Fitting a helical minibinder to peptidyl-tRNA hydrolase

How can two helices grip a surface that mixes positive charges, exposed backbone and small hydrophobic patches? This site, on a peptidyl-tRNA hydrolase from Basidiomycota, presents all three to the first and third helices of an 89-residue minibinder.

Target: MADGTASTSTSTSTPAPSTEQQPLVMQIIVDRELVKQPGWTRGPLMAQSAHAALAACHISSTSPNTTAYLGPENLAHMHKIVLQTPSDNGKTTLTALSERLAQARKEWEATREGEEVPLHYLWIEQPENIPTCLALAPNRKPPAVKKILNKCSLLRD

Starting binder: SKELEELIEETKNIKDKAEAVLENAEETHERIPSKKYPRIYKELEAAIRELKEMLRTGDFTEEDVERMMDRVGDIRDEYINAKIRGPDN

Here is the predicted structure of the unmutated complex.
Amino acid sequence: MADGTASTSTSTSTPAPSTEQQPLVMQIIVDRELVKQPGWTRGPLMAQSAHAALAACHISSTSPNTTAYLGPENLAHMHKIVLQTPSDNGKTTLTALSERLAQARKEWEATREGEEVPLHYLWIEQPENIPTCLALAPNRKPPAVKKILNKCSLLRD
Amino acid sequence: SKELEELIEETKNIKDKAEAVLENAEETHERIPSKKYPRIYKELEAAIRELKEMLRTGDFTEEDVERMMDRVGDIRDEYINAKIRGPDN
């Protein structure tokens, strides 16, 4: 508390917003093959994405990213990107993506250095017991996430 | 005979990956408004042309496919970020 004349100064002002800081986004990944099936129409698919996104926010409640994403100043934005699994004859599944994301999170947790690799939630729909949708908790797309999600494409329609 | 079957399957897998990257690029291209983001749109068209040429000639490696996957992903990320922040000017 006592400071003398210390020029600790920090002179600084609040830093200006940086164009280099990545925006907070949630990524939602849907199974490309599931969306083609007749029983999986738009309503049920929308519910799957809501399940996954809510669960991802719930399990990440201690993350500053989730707090900021859900904060009152961001309620009008809450950007989400909806992707689909790649067109590779089912070789890259939601479960496989979840495993890679979990490994990347585990590696980040070991040091907690750099941008947070988010938790995620893989929604398993009952009674069918089918992985339908995966949502990442709010994040600024750390390199490990970017690398994993480069395989996916934007969902059309 | 077994070794030949594995080589054929591996070659098919690499081609399938390249086709998936091209489909990713085309799906992304459909989402980008060319009037608002003309530079990003043109960058993606160049990537699509390269992917189509790779597939036409068949003369590419898995490393080429990975490079193009990263390039398409970078362009997609550039578009997403520009959309969130608004176009320059």

Every structure and outcome here comes from computation, with nothing measured in an assay. Each step mutates the parent, meaning the best design so far, and is compared with it. Residues belong to the binder unless marked as the target's.

Step 1. Ile84, on helix 3, rests against target Pro23 and His79. How does p.Ile84Val affect binding? Prediction: binding is impaired, so the parent stays. Valine reaches the same two residues but, one carbon shorter, probably covers them less fully. The distant salt bridge from Glu30 to target Arg156 also disappears.

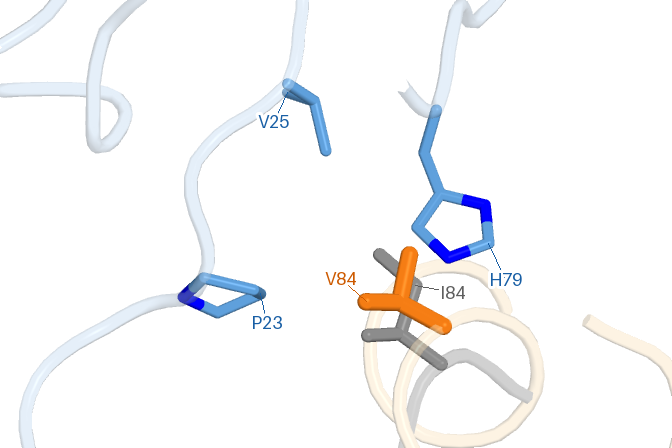
The site of p.Ile84Val with target Pro23, Val25 and His79, showing the old side chain in gray, the new in orange and the target in blue. These views use one predicted model apiece and draw its polar contacts as dashes; the text counts only contacts that most of the models share.

Step 2. Ile80, a turn earlier, lies against target Ile81. Can p.Ile80Val be ordered without fear of losing binding? Prediction: yes, binding should hold about steady. Valine keeps the hydrophobic contact, suggesting some tolerance of size here. With no clear gain, the parent stays.

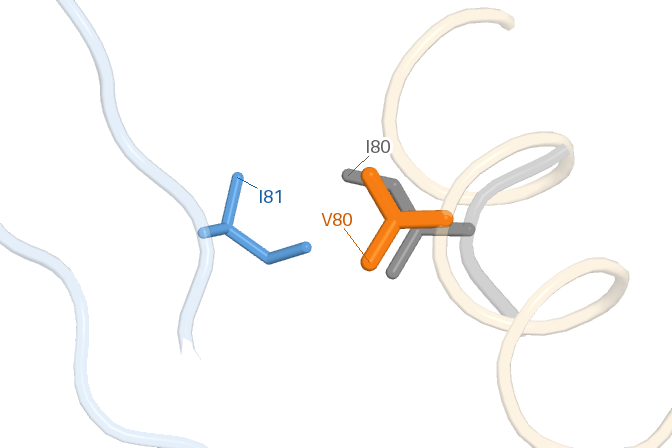
The site of p.Ile80Val beside target Ile81.

Step 3. On helix 3, Met69 touches target Asn150 and Lys151, and Ile84 meets target Pro23 and His79. Arg76, close to the like charge of target Lys141, contacts target Leu154 and hydrogen-bonds to the backbone of target Leu149 and Cys152. Do p.Met69Thr, p.Arg76Tyr and p.Ile84Asn together reduce affinity? Prediction: yes, greatly, and the variant is dropped. No reliable complex emerges. Losing arginine's hydrogen-bond donors is one plausible cause, but the three effects cannot be separated.

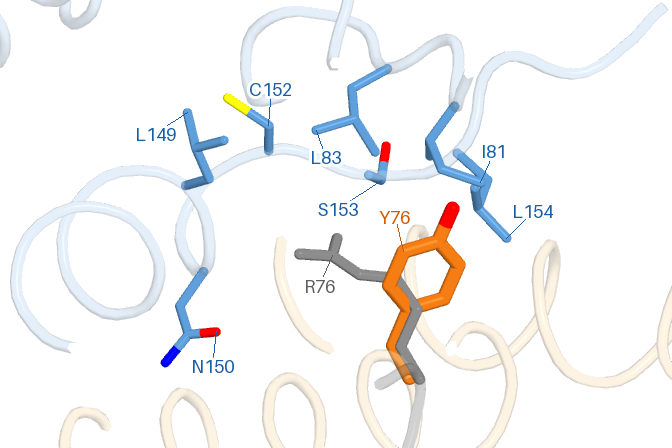
The p.Arg76Tyr site, overlaid on the parent's pose, near target Leu149, Cys152 and Leu154.

Step 4. Met69 lies uncharged against target Asn150 and Lys151. With p.Met69Glu, is the complex more or less stable? Prediction: more stable, and this becomes the parent. Glutamate still touches the asparagine and adds a salt bridge to the lysine, which likely explains the gain.

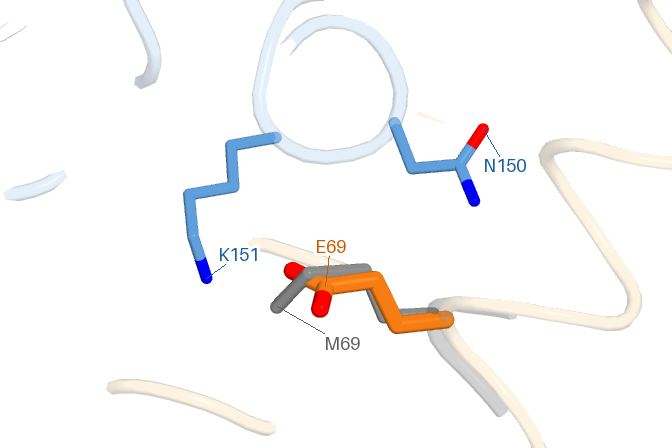
The site of p.Met69Glu with target Asn150 and Lys151.

Step 5. On helix 1, Asn24 hydrogen-bonds to the backbone of target Asn150 and Cys152 and touches target Ser153, while Ala25 has no lasting target contact. Ile84 sits on target Pro23 and His79. Do p.Asn24Phe, p.Ala25Leu and p.Ile84Phe cost any binding? Prediction: yes, a great deal, so none is kept. The binder's placement becomes uncertain. A phenyl ring cannot replace asparagine's hydrogen bonds, though any of the three larger residues could contribute.

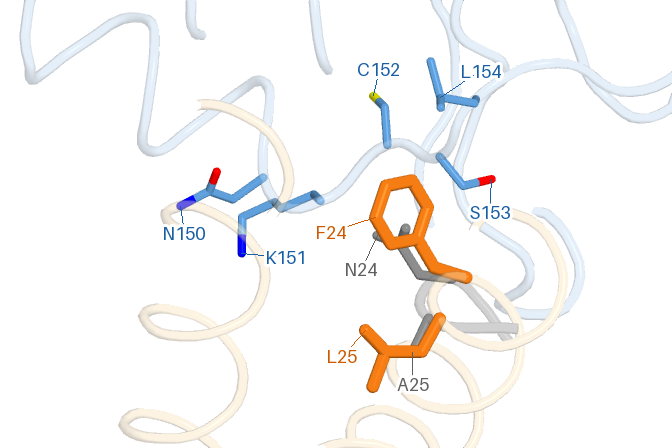
The p.Asn24Phe and p.Ala25Leu sites, overlaid on the parent's pose, near target Asn150, Cys152 and Ser153.

Step 6. Along helix 1, Asp16 grazes target Lys91 and Thr28 grazes target Leu154. Glu27 pairs with target Arg32 and hydrogen-bonds to target Ser153. What is the binding outcome of p.Asp16Ala, p.Glu27Lys and p.Thr28Ile? Prediction: binding is severely impaired, and the parent stays. No dependable pose is found. Lysine may be repelled by the target's nearby arginines, although it is not tested alone.

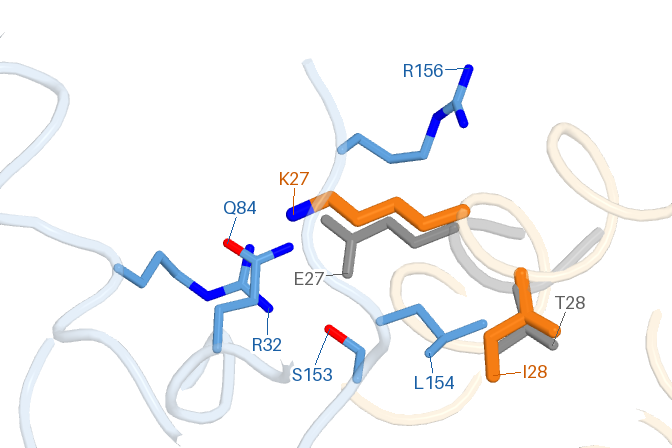
The p.Glu27Lys and p.Thr28Ile sites, overlaid on the parent's pose, near target Arg32, Ser153, Leu154 and Arg156.

Step 7. Asp77, on helix 3, forms salt bridges to both target Lys141 and Lys146. Is p.Asp77Glu safe to order? Prediction: no, binding likely drops, so aspartate stays. Glutamate pairs only with target Lys141, and Arg76 loses its hydrogen bond to target Leu149. The extra methylene seems to carry the charge beyond the spot where it can serve both lysines.

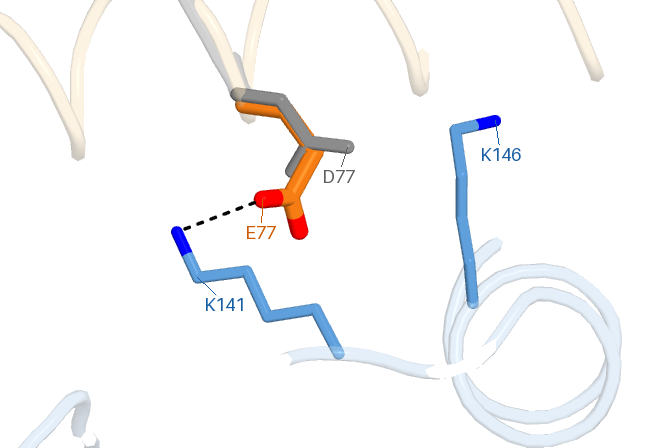
The site of p.Asp77Glu with target Lys141 and Lys146.

Step 8. Arg31, on helix 1, lies on target Leu154 and hydrogen-bonds to the backbone of target Leu155. Glu69 pairs with target Lys151, and Asp77 with target Lys141 and Lys146. Do p.Arg31Gln, p.Glu69Asp and p.Asp77Asn lower affinity? Prediction: yes, sharply, and all are discarded. The modelled pose is too uncertain to read. Each looks conservative, but together they remove two charges and shorten the reach of a third, which may be too much.

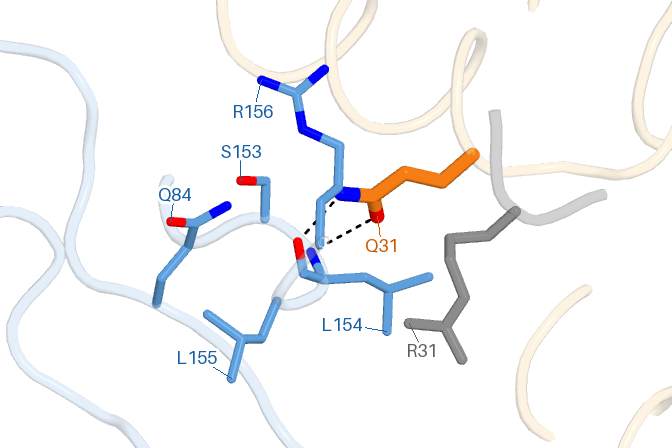
The site of p.Arg31Gln near target Leu154, Leu155 and Arg156.

Step 9. Asn13, on helix 1, only brushes target Lys91. Would p.Asn13Asp make the complex more or less stable? Prediction: about equally stable, so the parent stays. Aspartate does form a salt bridge with the lysine. Perhaps a pair at the interface's edge gains little over leaving both charges in water.

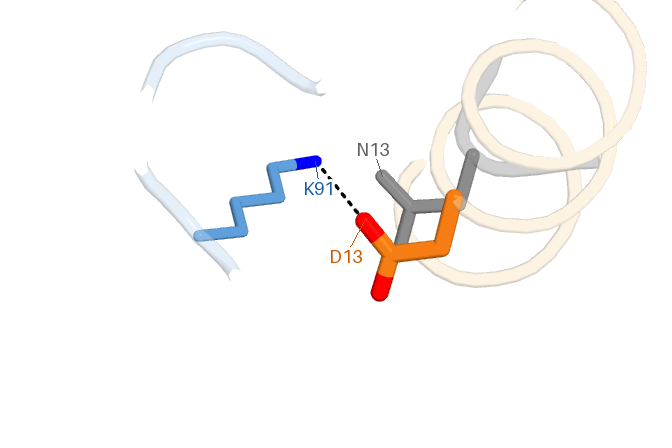
The site of p.Asn13Asp beside target Lys91.

Step 10. In the parent carrying Glu69, Ile84 still contacts target Pro23 and His79. Does p.Ile84Val cost anything in this background? Prediction: yes, binding is lost to a degree, and isoleucine stays. As in step 1, valine keeps both partners while Glu30 loses target Arg156. The repeat supports the idea that valine is too small here.

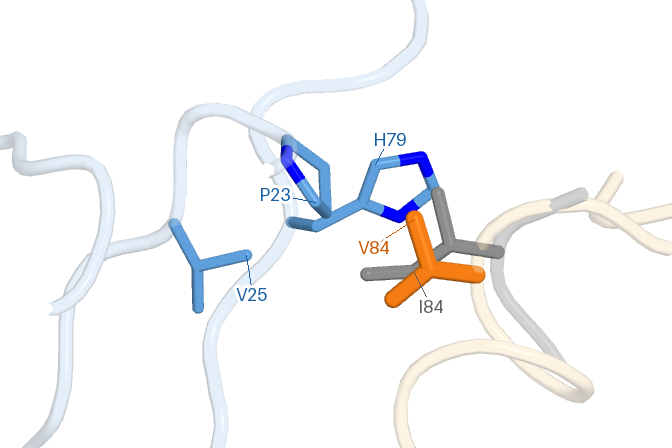
The site of p.Ile84Val with target Pro23, Val25 and His79.

Step 11. Arg31 engages target Leu154 and Leu155, Ile80 meets target Ile81, and Asn81 touches target Pro23. How do p.Arg31Lys, p.Ile80Lys and p.Asn81Thr affect binding? Prediction: it is badly impaired, and the parent stays. The binder finds no convincing placement. Burying lysine against the target's isoleucine could be costly, but the other two mutations may share the responsibility.

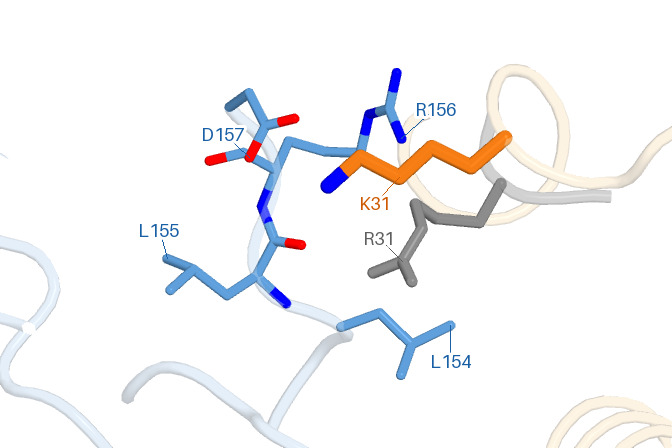
The p.Arg31Lys site, overlaid on the parent's pose, near target Leu154, Leu155 and Asp157.

Step 12. Ile84 again starts on target Pro23 and His79. Can p.Ile84Trp be ordered without risking binding? Prediction: no, binding likely falls, and tryptophan is not kept. It reaches target Val25, His79, Lys80 and Ile81, yet both it and Asn81 are now off target Pro23. The bulky indole may disturb the local fit, so a wider reach need not help.

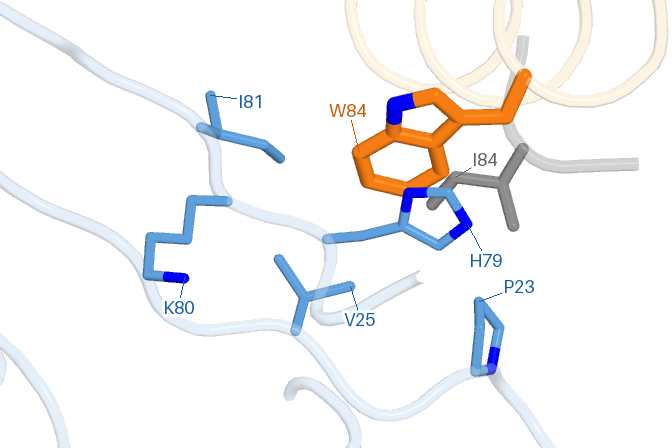
The site of p.Ile84Trp with target Pro23, Val25, His79, Lys80 and Ile81.

Step 13. Thr28 skims target Leu154, Asp77 links target Lys141 and Lys146, and Ile80 touches target Ile81. Do p.Thr28Trp, p.Asp77Met and p.Ile80Tyr reduce affinity? Prediction: yes, by a wide margin, so the parent stays. No trustworthy arrangement results. Methionine cannot form salt bridges and the two aromatic residues may crowd the interface, but their separate effects are unknown.

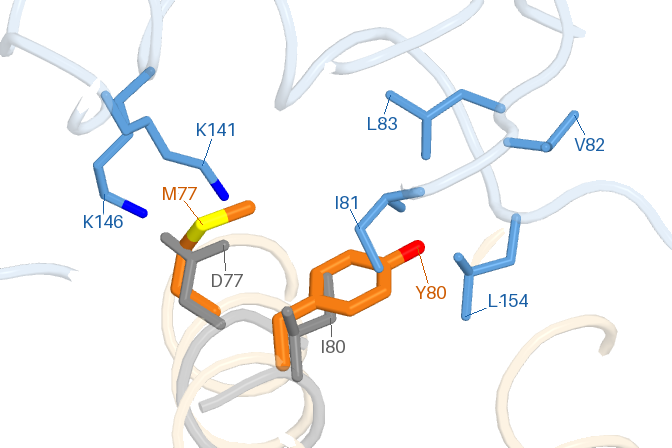
The p.Ile80Tyr and p.Asp77Met sites, overlaid on the parent's pose, near target Ile81, Lys141 and Lys146.

Step 14. Glu27 engages target Arg32 and Ser153, Arg31 holds target Leu154 and Leu155, and Ile80 meets target Ile81. With p.Glu27Ile, p.Arg31Leu and p.Ile80Pro, is the complex more or less stable? Prediction: far less stable, and the set is dropped. The binder shifts. Ile27 contacts target Leu154 and Arg156, Leu31 touches the same leucine but loses the backbone hydrogen bond, and Pro80 has no lasting partner. Asp77 also loses its bridge to target Lys141. Proline may distort helix 3, though no single mutation can be blamed.

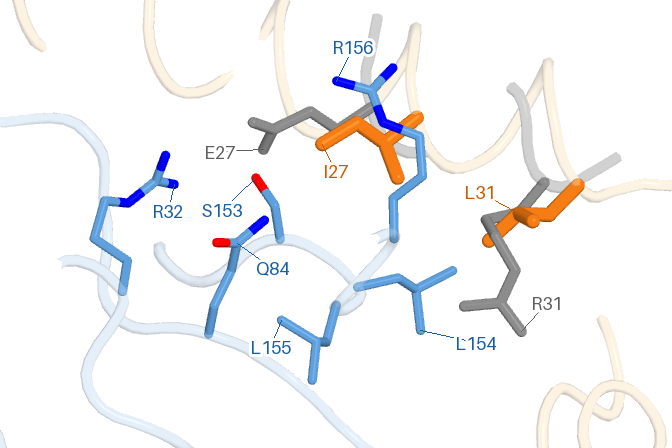
The sites of p.Glu27Ile and p.Arg31Leu near target Arg32, Leu154, Leu155 and Arg156.

Step 15. Ala20, on helix 1, just reaches target Ser87. Ile80 contacts target Ile81, and Ile84 contacts target Pro23 and His79. Do p.Ala20Asn, p.Ile80Leu and p.Ile84Phe cost any binding? Prediction: no, binding gains, and all three enter the parent. Asn20 nestles against target Pro86 and Ser87 and hydrogen-bonds to the backbone of target Ser87 and Lys151. Leu80 keeps target Ile81. Phe84 adds target Val25 and Ile81 while, unlike tryptophan, retaining target Pro23. Meanwhile Glu27 trades target Arg32 for Arg156. Both the new hydrogen bonds and the broader packing may help, but the credit belongs to the set.

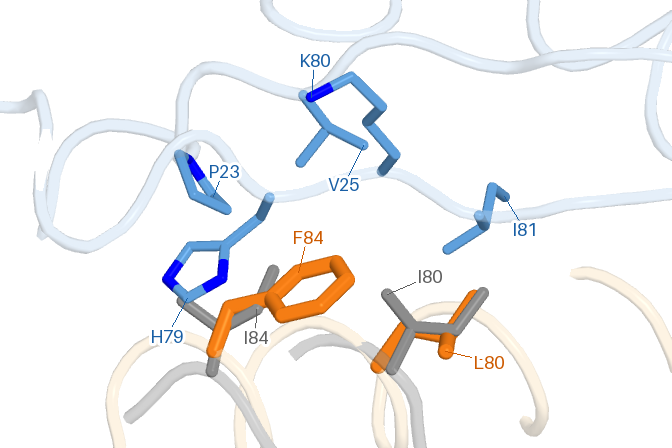
The sites of p.Ile84Phe and p.Ile80Leu with target Pro23, Val25, His79 and Ile81.

Step 16. Arg76 touches target Leu154 and hydrogen-bonds to the backbone of target Leu149 and Cys152. What does p.Arg76Leu do to binding? Prediction: it impairs binding, so arginine stays. Leucine keeps the hydrophobic contact but loses both hydrogen bonds, and Asn20 loosens against target Pro86 and Ser87. Arginine's value probably lies in satisfying the target's backbone carbonyls.

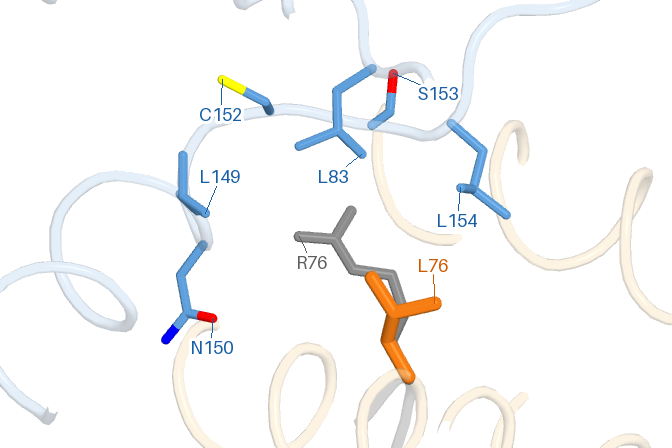
The site of p.Arg76Leu near target Leu149, Cys152 and Leu154.

Step 17. Glu27 now lies against target Ser153 and Arg156, forming a salt bridge with the latter. Is p.Glu27Ile alone safe to order? Prediction: yes, binding should improve, and this becomes the parent. Isoleucine packs against target Leu154 and Arg156, while Glu23 moves its hydrogen bond from target Ser87 to Ser153. Nonpolar packing appears to outweigh the lost bridge, perhaps because Glu30 can still pair with that arginine. The same mutation appears in step 14, so a group's result does not settle the value of each member.

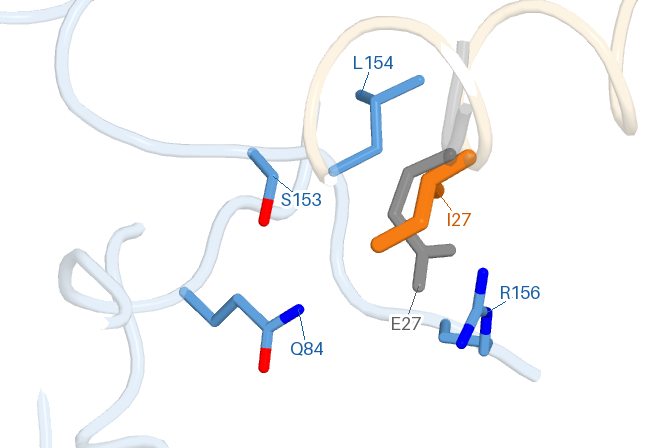
The site of p.Glu27Ile with target Ser153, Leu154 and Arg156.

Step 18. Three residues hydrogen-bond to the target's backbone: Asn20 to target Ser87 and Lys151, Arg76 to target Leu149 and Cys152, and Arg85, on helix 3, to target Thr19 and Gln21. Do p.Asn20Tyr, p.Arg76His and p.Arg85Tyr reduce affinity? Prediction: yes, heavily, and the parent stays. No credible pose remains. The rings probably cannot reproduce those bonds, though which mutation matters most is unresolved.

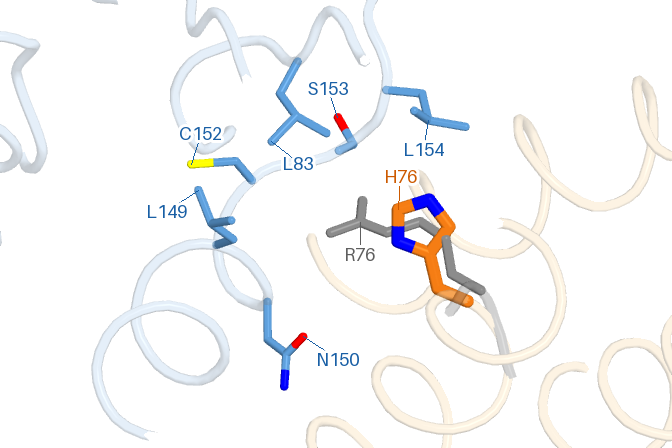
The p.Arg76His site, overlaid on the parent's pose, near target Leu149, Cys152 and Leu154.

The best design is that of step 17, carrying p.Ala20Asn, p.Glu27Ile, p.Met69Glu, p.Ile80Leu and p.Ile84Phe. It is predicted to bind far better than the starting binder, through a confidently modelled interface.

Final binder: SKELEELIEETKNIKDKAENVLENAEITHERIPSKKYPRIYKELEAAIRELKEMLRTGDFTEEDVERMEDRVGDIRDEYLNAKFRGPDN

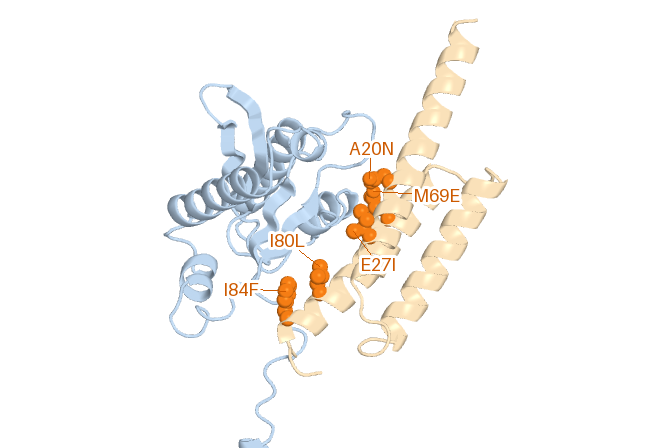
The whole final complex, with the target in pale blue, the binder in pale orange and side chains that differ from the start as orange spheres.

What does this target want from a binder? The predictions favor well-placed acids on helix 3: glutamate at 69 for target Lys151, and aspartate at 77 for target Lys141 and Lys146. Asp74 adds to these, and on helix 1 Glu23 and Glu30 pair with target Arg32 and Arg156. The predictions also favor arginine at 76 to bond with the target's backbone. Asn20, Asn24, Arg31 and Arg85 make similar bonds, though none is tested alone.

For packing, they favor isoleucine at 27 against target Leu154 and Arg156, and a modest aliphatic residue at 80 against target Ile81. Phenylalanine at 84 covers target Val25, His79 and Ile81, with support only in combination with Asn20 and Leu80.

They argue against valine or tryptophan at 84, glutamate at 77 and leucine at 76, and give no reason to add an acid at 13. Less certainly, since the evidence comes from grouped mutations, they discourage lysine at 27 or 80, proline at 80, and aromatic rings in place of side chains that bond to the target's backbone.